# Design review: a nanobody against a bacterial cupin protein

The target was a bacterial cupin type-2 domain-containing protein. Every structure and outcome here was predicted, and no binding measurement was involved.

Target sequence: MEHFTIATVAEESPDFRRVLWTGQHLQLVIMTIPPGSEIGEEVHPDHDQILTFVSGVGEATVAGEKKKIEQGDLVVVPAGTRHNFVNVGPNPLVLYTVYGPPEHPPGTRHRTKAEADSAEHADR

Starting nanobody: QVQLQESGGGLVQAGGSLRLSCAVSGIKFEDLHMYWYRQAPGKQRELVAIISTIDIINYADSAKGRFTISRDNTKNTVYLQMDNLKPEDTAVYYCNARRNGEHYWGQGTQVTVSS

Structure prediction before any mutation:
């Protein structure tokens, strides 16, 4: 059994992005977005994504629509949809997210957004 | 060319007030997340206040109840009203604009609070 106390695990993570589990069809990832930072505008042409927010305050942009994000909110991003999530609070914006199918190499850890951005260029 | 120009800093006695302004040009102001940061000598730059593109407003704990952020999209300007100032508020205050991973900083304005 793969079991996570997921809110606690996500809150305790020091990493911008960390892959927790990769299955055949799904991938579980946690993220911590520092104050004044963001996930970054992107499109996943072949992956659906579900994001569940544990703590902090964000502004989501999905297909041009903007919405405030708070603790307990869930956002669905279908494949091919332009999106971003900006931390607009004074505390970390903490979330766990599921990709379908897996997006990142198993075991990926990015300590910072800069490291994550560099890894995206290197994965080509 | 994108420019951020802070103004309104100066010397003020403890308990006094200042209003900082940050005028923005060269970019569509409505698309910007606007931030105020401050940096005291020998310390790291710290967040003070945020106003998002849809007017989500948040403050650092040190600013809550004393500082108010606002924006005027018709003047392309963000404001920081600072009331009940304390000597520990002495710092250079910076406005910061962010859009789609782009970051723009002003030059800063000095705020000095005397006891």
């Amino acid at each position: 059994m793969e079991h996570f106390t997921i809110a606690t695990v996500a809150e305790e993570s020091p990493d911008f992005r960390r892959v927790l589990w990769t299955g055949q069809h799904l991938q579980l990832v946690i993220m911590t977005i520092p104050p004044g930072s963001e996930i970054g505008e992107e499109v996943h042409p072949d992956h659906d994504q579900i994001l569940t927010f544990v703590s902090g305050v964000g502004e989501a942009t999905v297909a041009g629509e903007k919405k405030k994000i708070e603790q307990g909110d869930l956002v669905v991003v279908p494949a091919g949809t332009r999106h971003n999530f900006v931390n607009v609070g004074p505390n970390p914006l903490v979330l766990y997210t599921v990709y379908g199918p897996p997006e990142h190499p198993p075991g990926t850890r990015h300590r910072t957004k800069a490291e994550a951005d560099s890894a995206e260029h290197a994965d080509r | 060319q994108v420019q951020l120009q802070e103004s309104g800093g100066g010397l003020v006695q403890a308990g006094g007030s200042l209003r900082l302004s940050c005028a923005v040009s060269g970019i569509k102001f409505e698309d910007l997340h606007m931030y105020w940061y401050r940096q005291a000598p020998g310390k790291q730059r710290e967040l003070v206040a945020i106003i998002s593109t849809i007017d989500i407003i948040n403050y650092a704990d040190s600013a809550k109840g004393r500082f108010t952020i606002s924006r005027d999209n018709t003047k392309n300007t963000v404001y920081l009203q600072m009331d009940n100032l304390k000597p520990e508020d002495t710092a250079v205050y910076y406005c910061n604009a962010r859009r789609n991973g782009e970051h723009y900083w002003g030059q800063g304005t000095q705020v000095t609070v005397s006891s």

Numbering is sequential along each chain, with no antibody scheme. The site combined target strands bearing E59, K66 and K68 with loops at P35–E41 and V88–P90. The binder's CDR2 lay against the strands and the latter loop, while CDR3 reached the former. Each variant was compared with the template, the best design at that point.

## T to K at position 53, G to T at position 101

Binder T53 hydrogen-bonded to target E59 and K66, and the G101 backbone to target E38. The mutations probably left the nanobody binding far less tightly. No reliable pose emerged. Lysine may have been repelled by target K66, although its effect was not isolated.

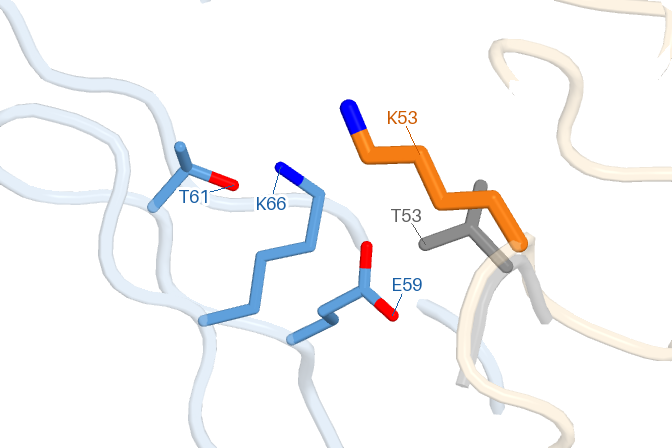
T to K at position 53, old side chain gray and new orange, with target E59, T61 and K66 in blue. Only one of the repeated predictions is pictured each time, with dashes for its possible hydrogen bonds; the text goes by what most predictions agree on, which may be fewer bonds.

## I to L at position 56, Y to V at position 59

Binder I56 rested against target E59, K68 and V88, while binder Y59 grazed target P90. The pair was a predicted loss for binding. L56 no longer reached target E59, and binder N58 lost its hydrogen bond to the target's V88 backbone, suggesting a loosened CDR2.

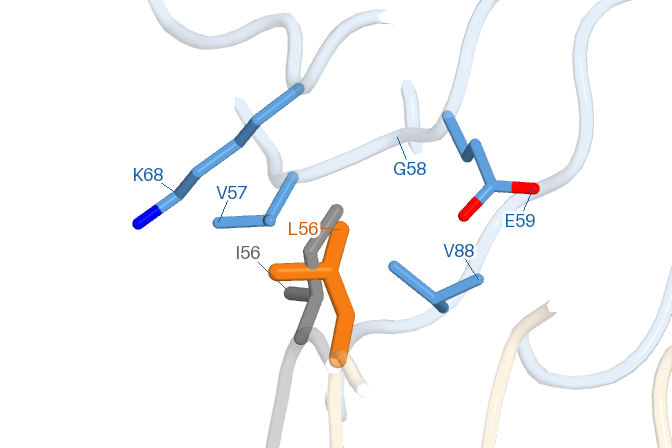
I to L at position 56, with target E59, K68 and V88.

## Y to I at position 35, I to L at position 56

The same leucine came with a mutation of CDR1's Y35, which touched target G36. This variant behaved in the model much like the template, which stayed. I35 made no lasting contact and L56 kept only target K68, but binder R98 gained a hydrogen bond to the target's S37 backbone, perhaps compensating.

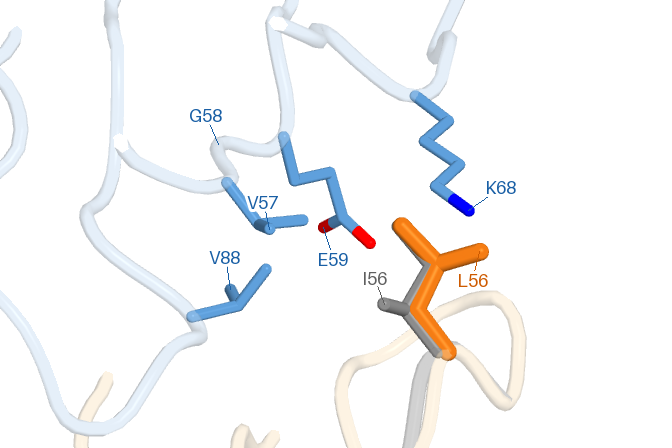
I to L at position 56, beside target E59, K68 and V88.

## I to L at position 50, G to K at position 101

Binder I50 covered target V88 and G89, and G101 bonded to target E38. Predicted binding became much weaker, and the nanobody could not be placed with confidence. Altered branching at 50 or added bulk at 101 could have been responsible.

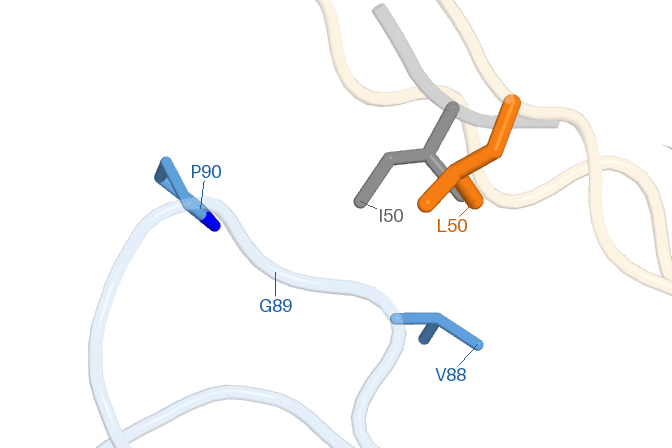
I to L at position 50, with target V88, G89 and P90.

## S to Q at position 52, H to M at position 103

Binder S52 hydrogen-bonded to target E59 and touched V88; CDR3's H103 only brushed target G36. The computed result was a large loss for binding, with no dependable pose. Glutamine may have been too long for the space serine occupied.

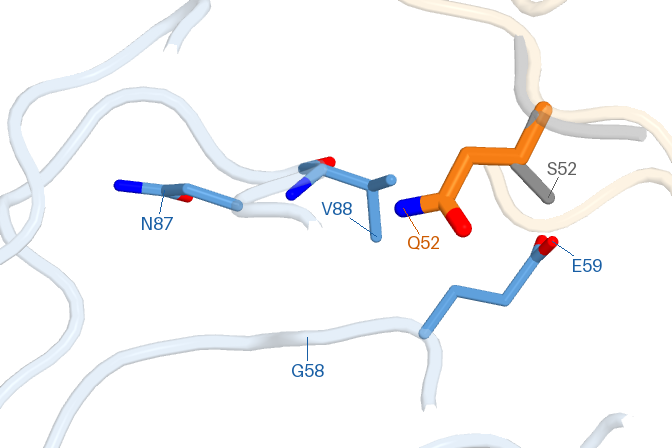
S to Q at position 52, laid onto the template's pose, with target E59, N87 and V88.

## H to V at position 33, N to M at position 58

CDR1's H33 lay against target E59 and V86. Binder N58 bonded to the target's V88 backbone and touched G89 and P90. The variant was modelled as a poorer binder. V33 met only target V88, while M58 touched target V57, G89 and P90 without the hydrogen bond. Removing two polar groups plausibly cost more than the new packing returned.

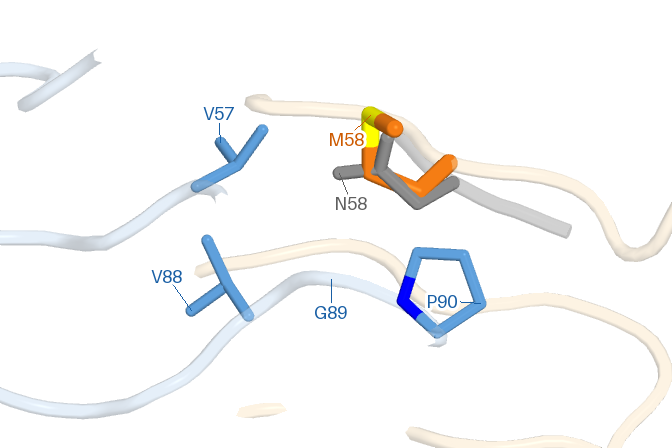
N to M at position 58, with target V57, V88, G89 and P90.

## S to P at position 52, N to T at position 100

Binder S52 bonded to target E59, whereas CDR3's N100 scarcely reached target E38 and E41. These mutations probably weakened binding greatly, and no convincing complex formed. Proline, like glutamine, removed the small hydroxyl that seemed to suit target E59.

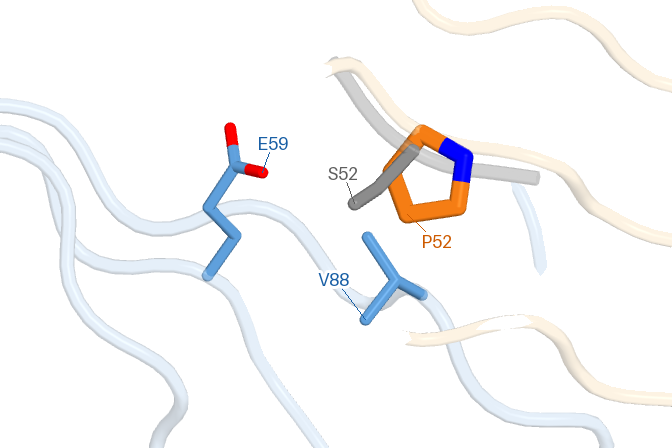
S to P at position 52, with target E59 and V88.

## D to E at position 31

CDR1's D31 had no stable contact with the target. The mutation was predicted to be binding-neutral and was not kept. E31 made none either, as might be expected from lengthening a peripheral side chain without changing its charge.

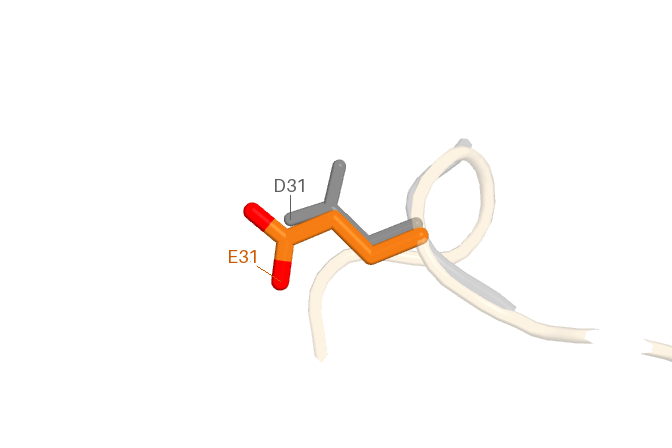
D to E at position 31, with no target residue near enough to draw.

## I to K at position 54

Binder I54 nestled against target E59, K66 and K67. The variant behaved as a severely compromised binder in the prediction, lacking a trustworthy pose. This mutation acted alone, likely by replacing hydrophobic packing with a positive charge beside two target lysines.

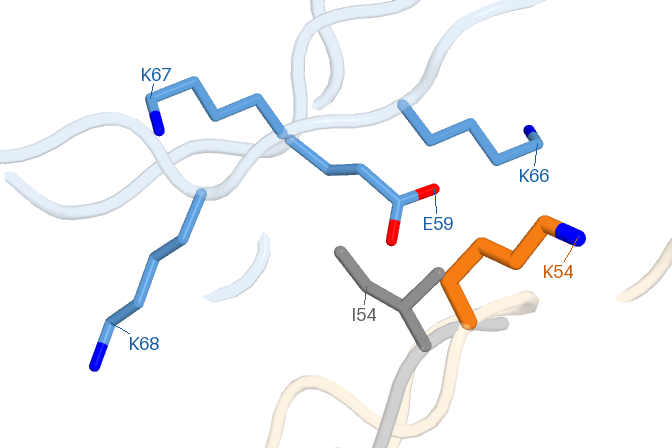
I to K at position 54, with target E59, K66, K67 and K68.

## N to E at position 58, H to N at position 103

Binder N58 held the target's V88–P90 loop, and H103 skimmed target G36. The pair probably tightened binding, and this variant became the template. E58 gave up the hydrogen bond and touched target V57, G89 and P90, while N103 made no consistent contact. Methionine had made the same contacts, so attraction to nearby target K68 may have mattered, though neither mutation was tested alone.

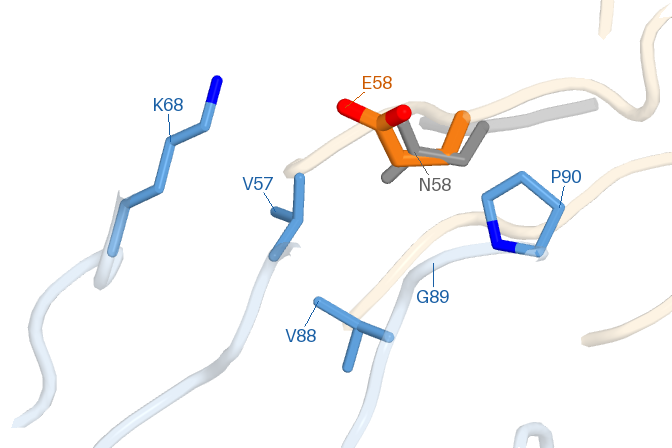
N to E at position 58, with target V57, K68, G89 and P90.

## I to R at position 56, G to D at position 101

Binder I56 sat among target E59, K68 and V88, and G101 still bonded to target E38. The mutations were a heavy predicted loss for binding, leaving the pose uncertain. Both risked repulsion: arginine beside target K68, aspartate beside target E38.

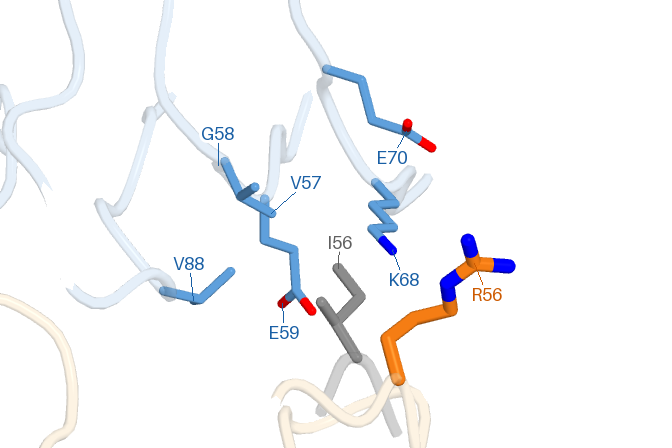
I to R at position 56, with target E59, K68 and V88.

## L to A at position 32, G to S at position 101

CDR1's L32 had no regular target partner, and binder G101 held target E38 through its backbone. The variant was modelled as an improved binder, and both mutations were carried forward. S101 hydrogen-bonded to target E38, with which binder R98 gained a salt bridge. A small hydroxyl plausibly suited that carboxylate, though A32 may have helped indirectly.

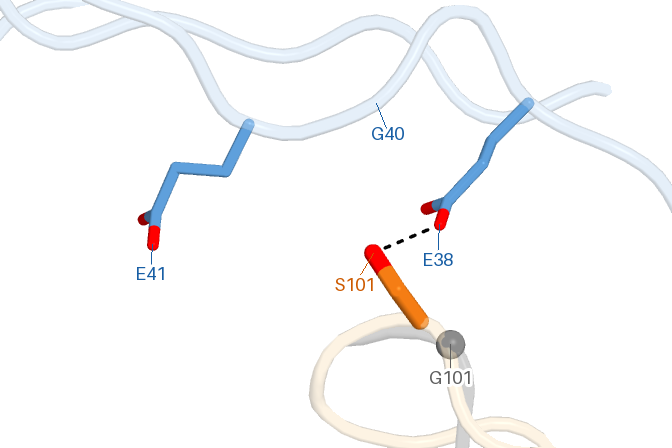
G to S at position 101, with target E38, G40 and E41.

## Y to H at position 35, E to D at position 58

Binder Y35 touched target G36 and by now bonded to the target's N87 backbone; E58 lay on target V57, G89 and P90. Expected binding fell sharply, and no credible pose remained. Both replacements were shorter, so either may have fallen out of reach.

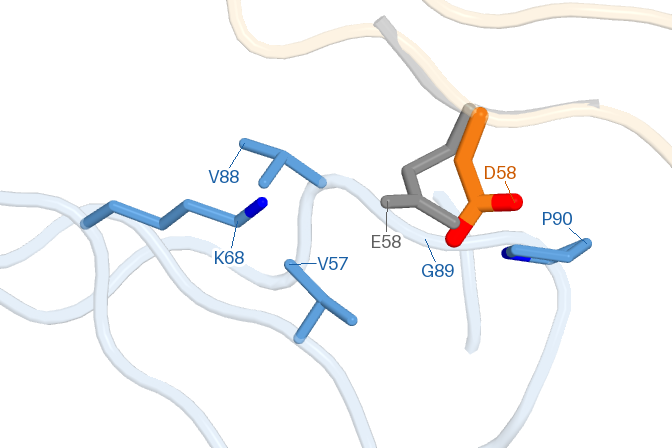
E to D at position 58, with target V57, K68, G89 and P90.

## R to L at position 98

CDR3's R98 bonded to the target's G36 backbone, touched S37 and formed a salt bridge with E38. The mutation was a computed gain for binding and entered the template. L98 kept only the contact with target S37, so the contacts did not explain the gain. Leucine may have been cheaper to bury than a flexible, charged arginine.

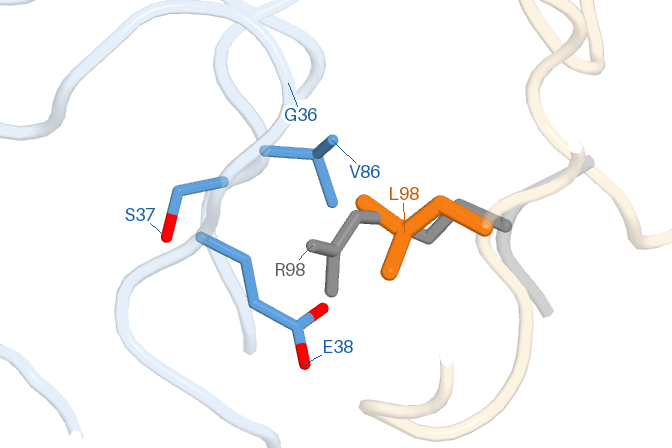
R to L at position 98, with target G36, S37, E38 and V86.

## H to D at position 33, S to H at position 101

Binder H33 now hydrogen-bonded to target E59 and touched V86 and V88, while S101 bonded to target E38. The variant was predicted to be a far poorer binder. H101 kept a bond to target E38 and reached G40 and E41, but D33 put a negative charge beside target E59. That repulsion likely outweighed the added contacts.

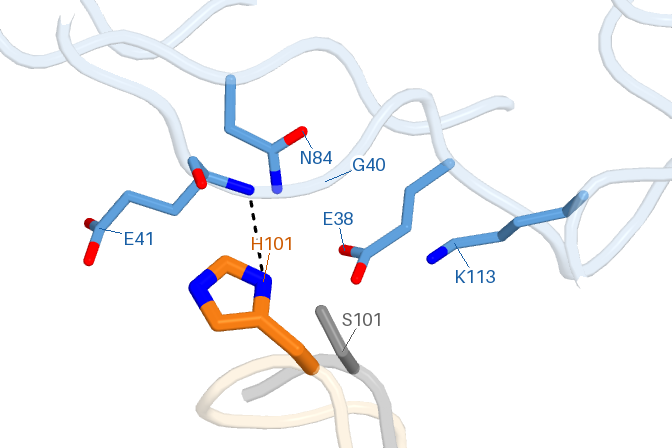
S to H at position 101, with target E38, G40 and E41.

## K to T at position 28, D to E at position 31

In CDR1, K28 had no persistent target contact and D31 just reached target K66. The nanobody probably bound about as tightly as before, and the template stood. Neither new residue engaged the target steadily, consistent with peripheral positions.

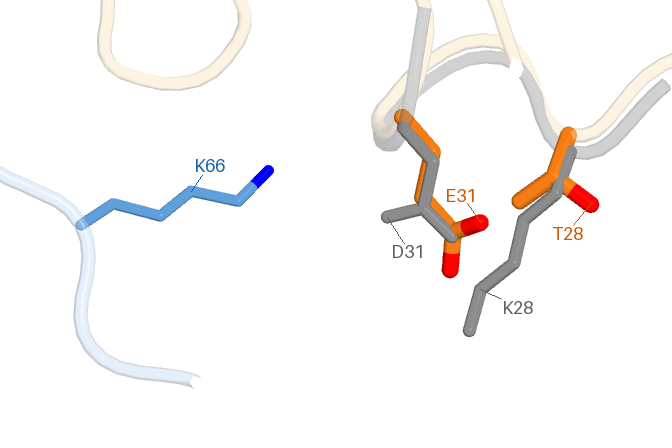
K to T at position 28 and D to E at position 31, with target K66.

## The final design and what the target favored

The best design arose with R to L at position 98 and also carried A32, E58, S101 and N103. It was predicted to bind far better than the start, with a confidently modelled interface.

Final nanobody: QVQLQESGGGLVQAGGSLRLSCAVSGIKFEDAHMYWYRQAPGKQRELVAIISTIDIIEYADSAKGRFTISRDNTKNTVYLQMDNLKPEDTAVYYCNALRNSENYWGQGTQVTVSS

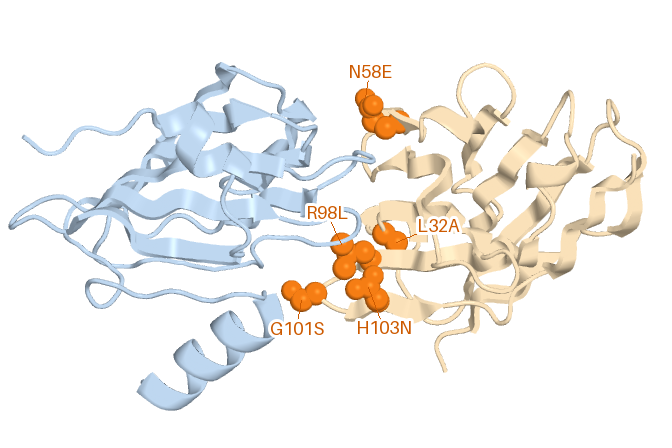
The final complex, target pale blue and binder pale orange, with side chains that differ from the start as orange spheres.

The predictions favored uncharged hydrogen-bond donors around target E59, supplied by binder H33, S52 and T53. Hydrophobic side chains flanked them: binder I54 and I56 along the target's K66–K68 strand, and binder L47 and I50 on its V88–P90 loop. Binder Y35 spanned target G36 and N87. Glutamate appeared to suit position 58, forming a salt bridge with target K68 in the final complex. In CDR3, the preferred combination was leucine at 98 against target S37 and a small hydroxyl at 101 for target E38.

The predictions most clearly disfavored lysine at binder position 54. Paired mutations also cautioned against positive charge at 53 or 56, negative charge at 33 or 101, replacing S52, shortening Y35 and E58 together, and residues larger than serine at 101.